Client: The target is a bacterial flagellar protein: MLIELTRVDKSKIYINFYQIEMVEQKVNTVIRMMNEVMYIVLETPEEINQKIKEKMKEFVDFLLEEKDGREKV

The starting antibody Fv, numbered sequentially along its heavy (H:) and light (L:) chains, is: VH: QVQLVQSGAEVKKPGSSVKVSCKSSGGTFSNLVISWVRQAPGQGLDWMGGIDVKQEVLAYAQKFQGRVTISADIFSNTAYMELNSLTSEDTAVYFCARVSYRGGSSFMDVWGQGTTVTVSS VL: QSALTQPPAVSGTPGQRVTISCSGSDSFIEYLSINWYQQFPGTAPKLLIYSNNKRPSVVPDRFSGSKSGTSASLAISGLQSEDEAEYYCAASGHDPFLVVFGGGTQLTVL

Consultant: Every structure and outcome here is computed by a prediction model, and none is confirmed by experiment.

Client: What does H:E56P/H:L58F/L:D95E/L:P96I do?

Consultant: It is predicted to be severely damaging. In the starting design, H:E56 and H:L58 of CDR-H2 form backbone hydrogen bonds with target N16 and Y14. In CDR-L3, L:D95 makes a salt bridge with target R7, and L:P96 rests against target V37 and Y39. Proline lacks a backbone NH, which might disrupt the pairing at N16, but the mutant has no reliable placement and no single replacement can be blamed.

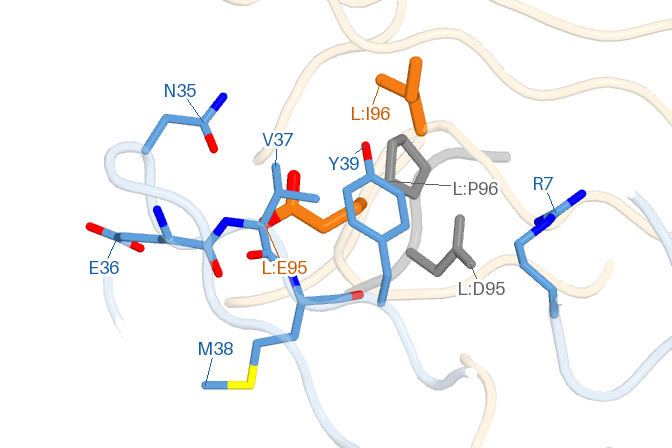
L:D95E/L:P96I overlaid on the starting pose, with old side chains gray, new ones orange, and target residues, including R7, V37 and Y39, blue. Only one of the repeated predictions is pictured each time, with dashes for its possible hydrogen bonds; the text goes by what most predictions agree on, which may be fewer bonds.

Client: How about H:V53T/H:Q55M, in CDR-H2?

Consultant: This is predicted to improve binding and becomes the current lead. H:Q55 touches target N35 and hydrogen-bonds to the M34 backbone; methionine instead lies against target Q19, M33, M34 and N35. Elsewhere, L:F97 gains contact with target Y39 and L:H94 a backbone bond to M38. H:D52 loses its bond to target N35, and H:Q65 switches its bond from Y14 to the K12 backbone. A flexible, nonpolar side chain plausibly suits the methionine-rich patch, though H:V53T may contribute despite having no steady contact.

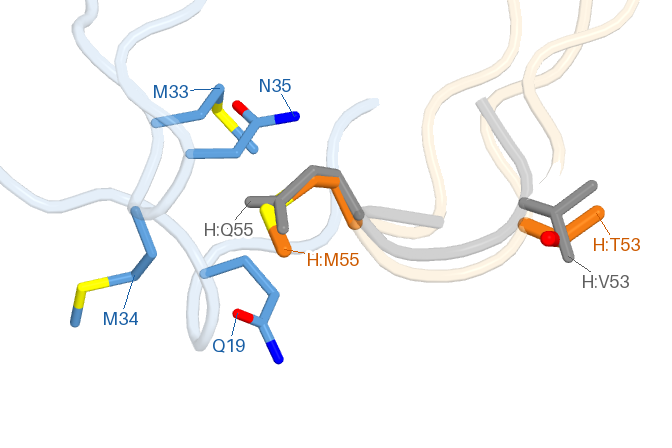
H:V53T/H:Q55M with target Q19, M33, M34 and N35.

Client: And H:M55W/H:V57I/H:Y101K/L:F97N on that lead?

Consultant: It is far inferior by the score, with no dependable bound structure. All these positions supply packing in the lead: H:M55 around target M33, H:V57 on I13, I15 and Y39, H:Y101 on V37, and L:F97 on Y39. Added bulk in CDR-H2 or the loss of the aromatic rings could be responsible.

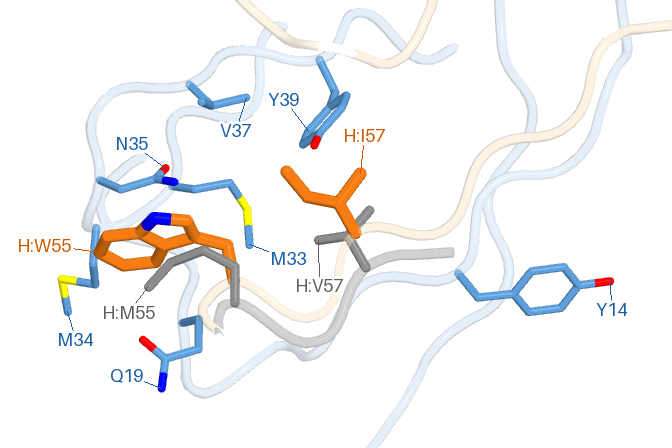
H:M55W/H:V57I overlaid on the earlier pose, near target Q19, M33 and Y39.

Client: What about L:F97Y alone?

Consultant: By the model, it is much less likely to bind. L:F97 meets target Y39 and hydrogen-bonds through its backbone to R7. Tyrosine adds only a hydroxyl, so the site may lack room or a partner for that polar group, though the mutant's position is too uncertain to tell.

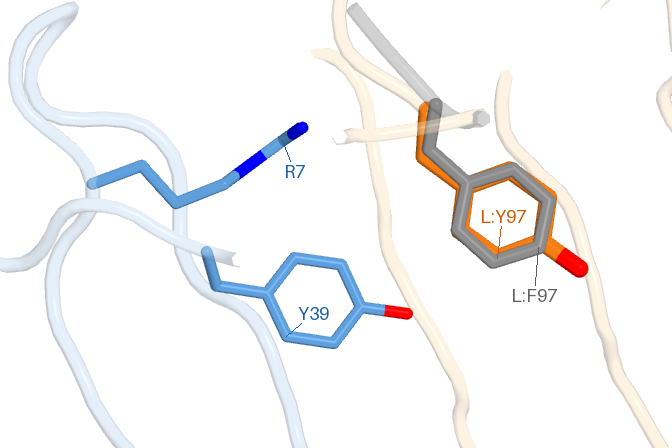
L:F97Y beside target R7 and Y39.

Client: What happens with H:M55Q/H:E56G/L:H94Q/L:P96L?

Consultant: It is predicted to impair binding greatly, and no trustworthy complex emerges. It removes the methionine lying against target M33 and alters the residues meeting target N16, M38, V37 and Y39. Disturbing both loops together may be too much, but this does not show that each replacement is harmful.

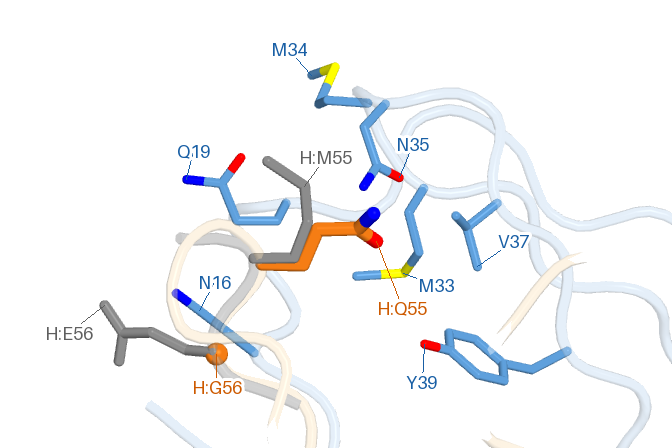
H:M55Q/H:E56G superimposed on the earlier pose, with target N16, Q19, M33 and N35.

Client: How does H:V57L fare?

Consultant: It is predicted to be highly damaging. H:V57 sits against the hydrophobic target residues I13, I15 and Y39, whereas the leucine mutant cannot be placed with confidence. Leucine is also nonpolar but is longer and branches farther out, which suggests that shape matters here.

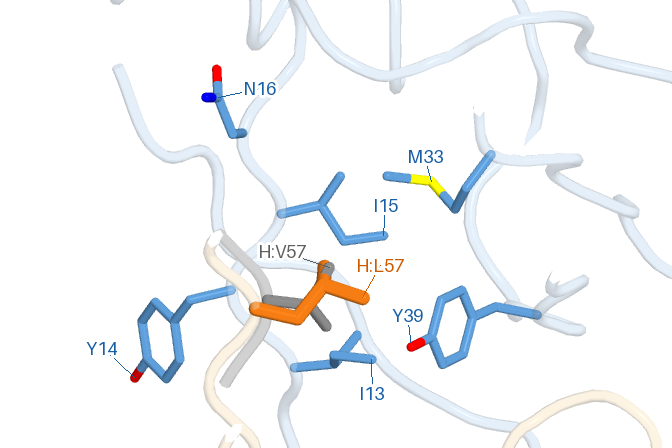
H:V57L among target I13, I15 and Y39.

Client: And H:L58I/L:D95M?

Consultant: That pair is far inferior by the score, and its binding mode is unresolved. Methionine cannot reproduce the salt bridge from L:D95 to target R7, a likely cost. Isoleucine also moves a branch next to the backbone that pairs with target Y14, so either replacement could matter.

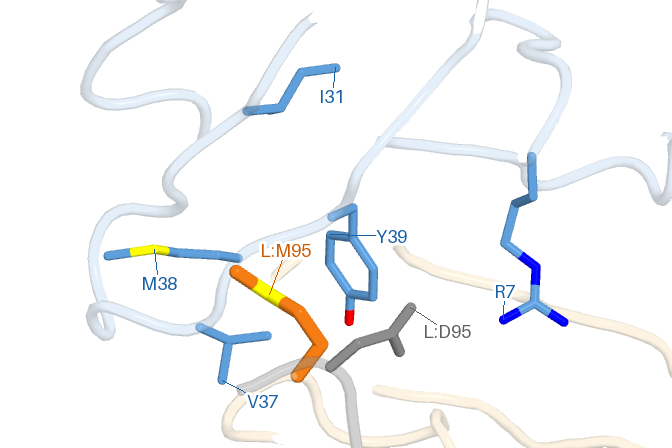
L:D95M overlaid on the earlier pose, with target R7, M38 and Y39.

Client: What does H:E56G do by itself?

Consultant: It is predicted to be advantageous and joins the current lead. Glycine gives up the glutamate's packing against target N16 but keeps the backbone hydrogen bond. The main chain seems to be what counts, and removing the charge or freeing the loop may help it settle. The same replacement is part of an earlier, poorly scoring combination, so a group's result can hide a useful member.

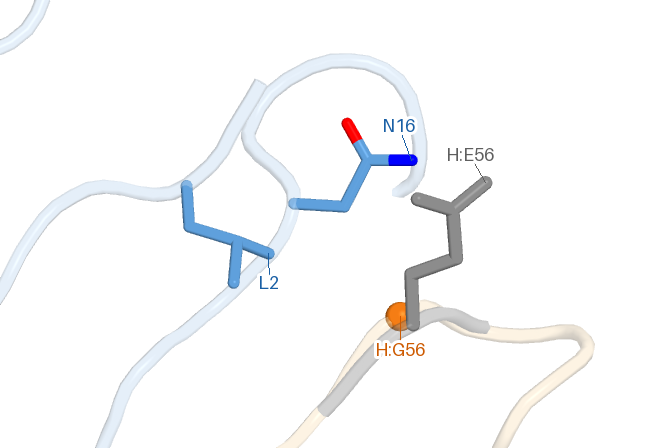
H:E56G with target L2 and N16.

Client: What about H:G103S, in CDR-H3?

Consultant: It is predicted to be tolerated, with essentially no change, so the current lead keeps glycine. Neither residue has a lasting contact with the target, which fits the neutral result.

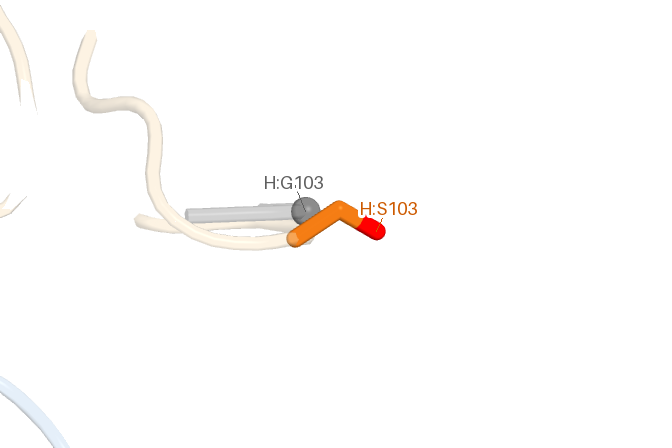
H:G103S, with no target residue near enough to draw.

Client: And H:F107W/L:P96L?

Consultant: This is about level by the score and is not carried forward. Position H:107 in CDR-H3 makes no steady target contact either way. Leucine at L:96 keeps proline's contact with target V37 but loses Y39. Meanwhile, L:D95 gains a backbone bond to target M38, and L:H94 stops packing against that residue. The gains and losses may cancel.

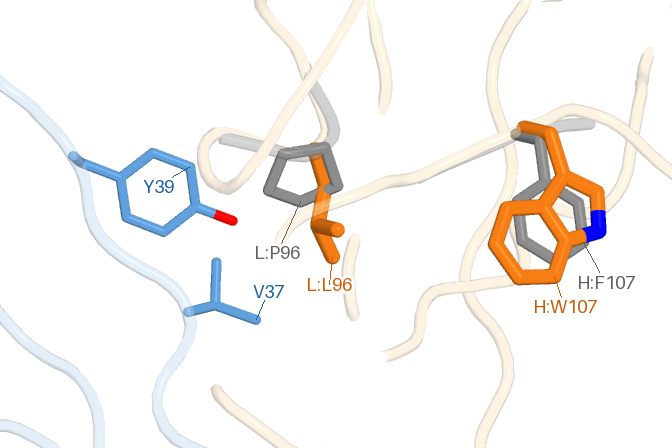
H:F107W/L:P96L with target V37 and Y39.

Client: How does H:G56R/H:V57P/H:L58M/L:L98R come out?

Consultant: It is much less likely to bind, by the model, which finds no convincing arrangement. It rewrites the CDR-H2 stretch running along target I13, Y14 and N16, where proline could distort the backbone pairing. L:L98 only grazes target R7, but arginine there might bring like charges together.

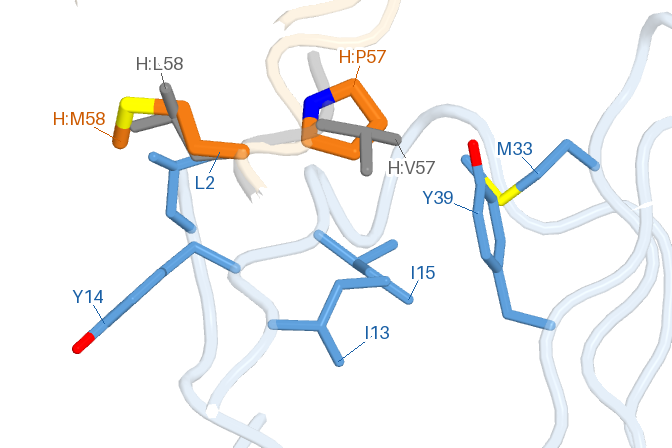
H:V57P/H:L58M laid over the earlier pose, near target I13, Y14 and Y39.

Client: What about H:V33A/H:S100T/H:F107W/L:P96L?

Consultant: It is superior by the score, and the whole set enters the current lead. As before, L:L96 touches target V37 without Y39, and L:D95 gains the backbone bond to M38. None of the heavy-chain positions contacts the target steadily, before or after. Since H:F107W/L:P96L alone is neutral, adding H:V33A in CDR-H1 and H:S100T in CDR-H3 appears to make the difference. They might adjust loop shape, but direct contacts do not explain the gain.

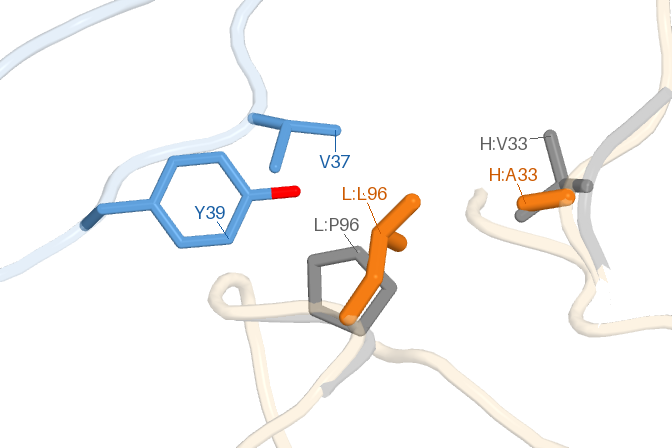
H:V33A/L:P96L with target V37 and Y39.

Client: What does L:L96R do?

Consultant: It is predicted to impair binding sharply. Arginine still reaches target V37, but hydrogen bonds disappear elsewhere: from H:Y60 to target S11, H:Q65 to the K12 backbone, and H:Y101 to the E36 backbone. Fitting a long, charged side chain against a nonpolar spot may shift the whole antibody.

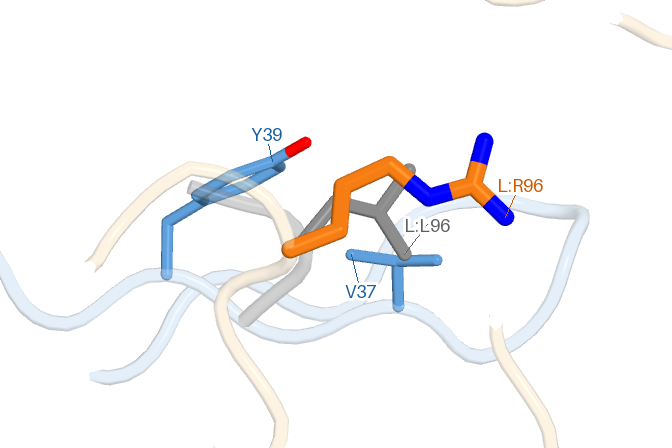
L:L96R beside target V37 and Y39.

Client: And H:G56L/H:L58Y/H:Y101D/L:F97V?

Consultant: This mutant is predicted to be very damaging and lacks a credible docked structure. In the lead, H:Y101 lies against target E36 and V37 and bonds to the E36 backbone, so aspartate could both lose packing and repel E36. Valine removes the ring that meets target Y39, while the CDR-H2 replacements add bulk beside N16 and Y14. Their shares cannot be separated.

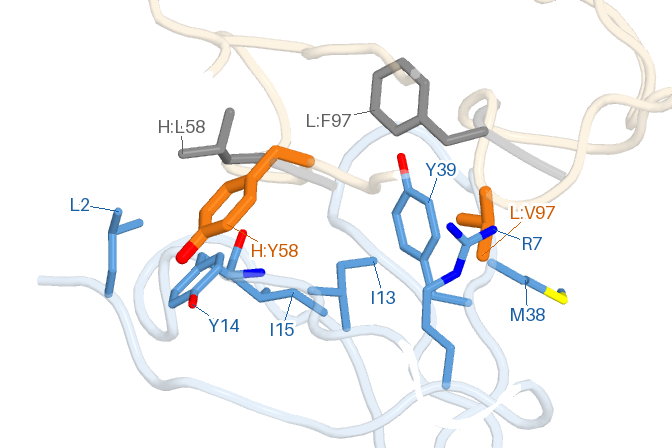
H:L58Y/L:F97V overlaid on the earlier pose, with target R7, Y14 and Y39.

Client: How about L:L96Y?

Consultant: It is far inferior by the score. Leucine rests against target V37, while the tyrosine mutant has no well-defined position on the target. A rigid ring with a polar tip may be too large for that spot.

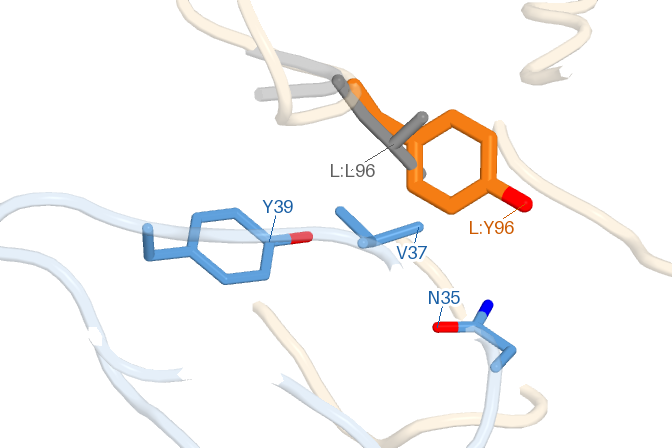
L:L96Y with target N35, V37 and Y39.

Client: What happens with H:M55Y/H:V57F/H:L58Y/H:Y101N?

Consultant: By the model, binding becomes far less likely, and the new contacts cannot be read reliably. Aromatic rings replace the slimmer side chains meeting target M33, I13 and Y14, which could crowd CDR-H2. Asparagine at H:101 also offers much less surface to target E36 and V37.

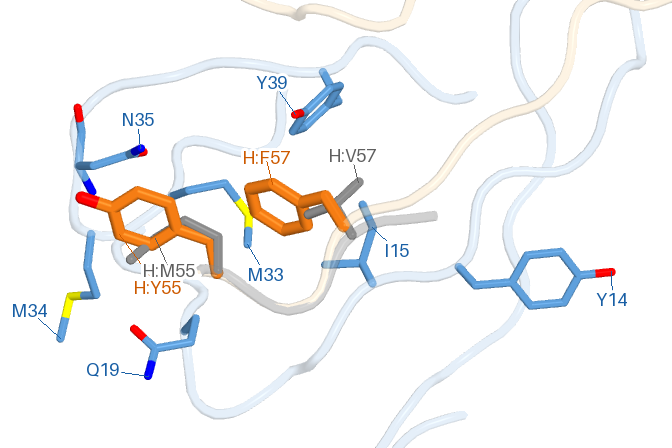
H:M55Y/H:V57F superimposed on the earlier pose, near target I15, Q19, M33 and Y39.

Client: And L:L96F?

Consultant: It is predicted to impair binding, though less severely than tyrosine or arginine. Phenylalanine touches target V37 just as leucine does, so the contacts alone do not explain the drop. The series suggests that extra bulk is unwelcome here, and bulk with polarity more so.

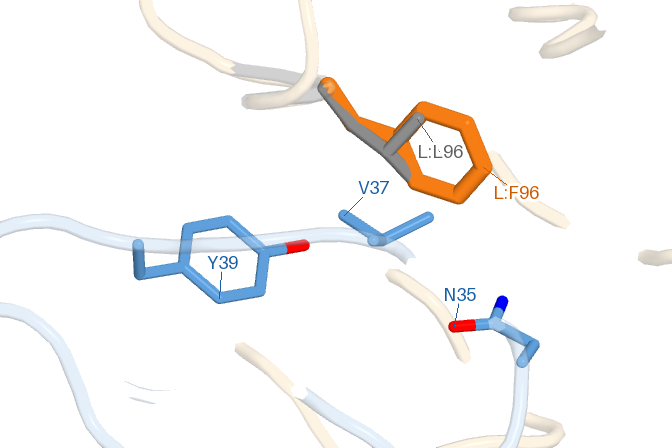
L:L96F with target N35, V37 and Y39.

Client: What does H:A59L do?

Consultant: It is predicted to be strongly damaging, leaving no reliable model of the complex. The methyl group of H:A59 lies against target I13, between binder residues whose backbones bond to the target. Leucine probably needs more room than this close approach allows.

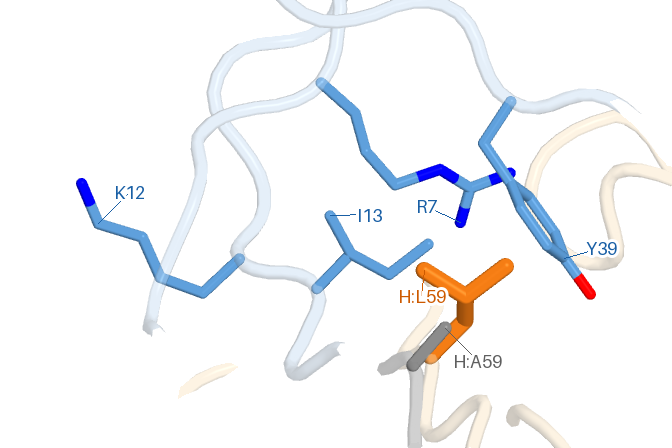
H:A59L overlaid on the earlier pose, with target R7, K12, I13 and Y39.

Client: Which design is best overall?

Consultant: The current lead, carrying H:V33A/H:V53T/H:Q55M/H:E56G/H:S100T/H:F107W/L:P96L, is far superior to the start by the score and has a confidently predicted interface. Its sequence is: VH: QVQLVQSGAEVKKPGSSVKVSCKSSGGTFSNLAISWVRQAPGQGLDWMGGIDTKMGVLAYAQKFQGRVTISADIFSNTAYMELNSLTSEDTAVYFCARVTYRGGSSWMDVWGQGTTVTVSS VL: QSALTQPPAVSGTPGQRVTISCSGSDSFIEYLSINWYQQFPGTAPKLLIYSNNKRPSVVPDRFSGSKSGTSASLAISGLQSEDEAEYYCAASGHDLFLVVFGGGTQLTVL

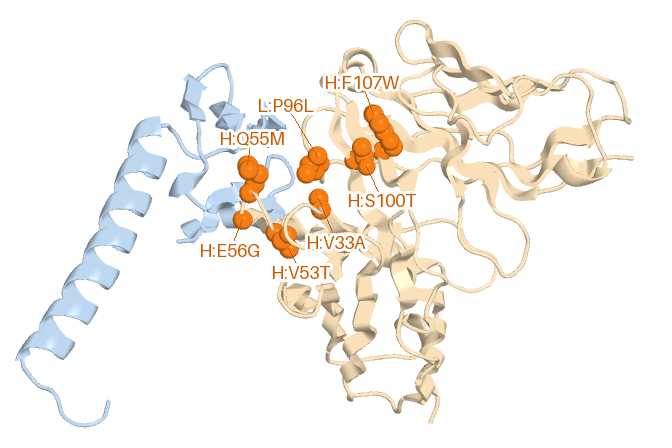
The whole final complex, with the target pale blue, the binder pale orange, and side chains that differ from the start as orange spheres.

Client: So what does this target want from a binder?

Consultant: The predictions favor backbone pairing with its strands, supported by closely fitting side chains. In CDR-H2, H:G56 and H:L58 pair with target N16 and Y14, and H:56 needs no side chain to do so. Around them, the favored residues are flexible methionine at H:55 against target Q19, M33 and N35, compact valine at H:57 against I13 and Y39, and small alanine at H:59 against I13. Framework residues H:Y60 and H:Q65 extend the contact to target S11 and K12, while H:Y101 covers E36 and V37.

In CDR-L3, the predictions favor backbone bonds from L:H94 and L:D95 to target M38, with the aspartate's negative charge facing R7. Position L:96 suits a modest nonpolar residue, leucine or proline, against target V37, and L:97 suits phenylalanine against Y39. The preferences at H:55, H:58, H:101, L:94 and L:95 are less certain because they rest on combined replacements.

The clearest things to avoid, by the model, are leucine at H:57 or H:59, an aromatic ring or arginine at L:96, and an added hydroxyl at L:97. Even conservative enlargements at these positions are predicted to be costly.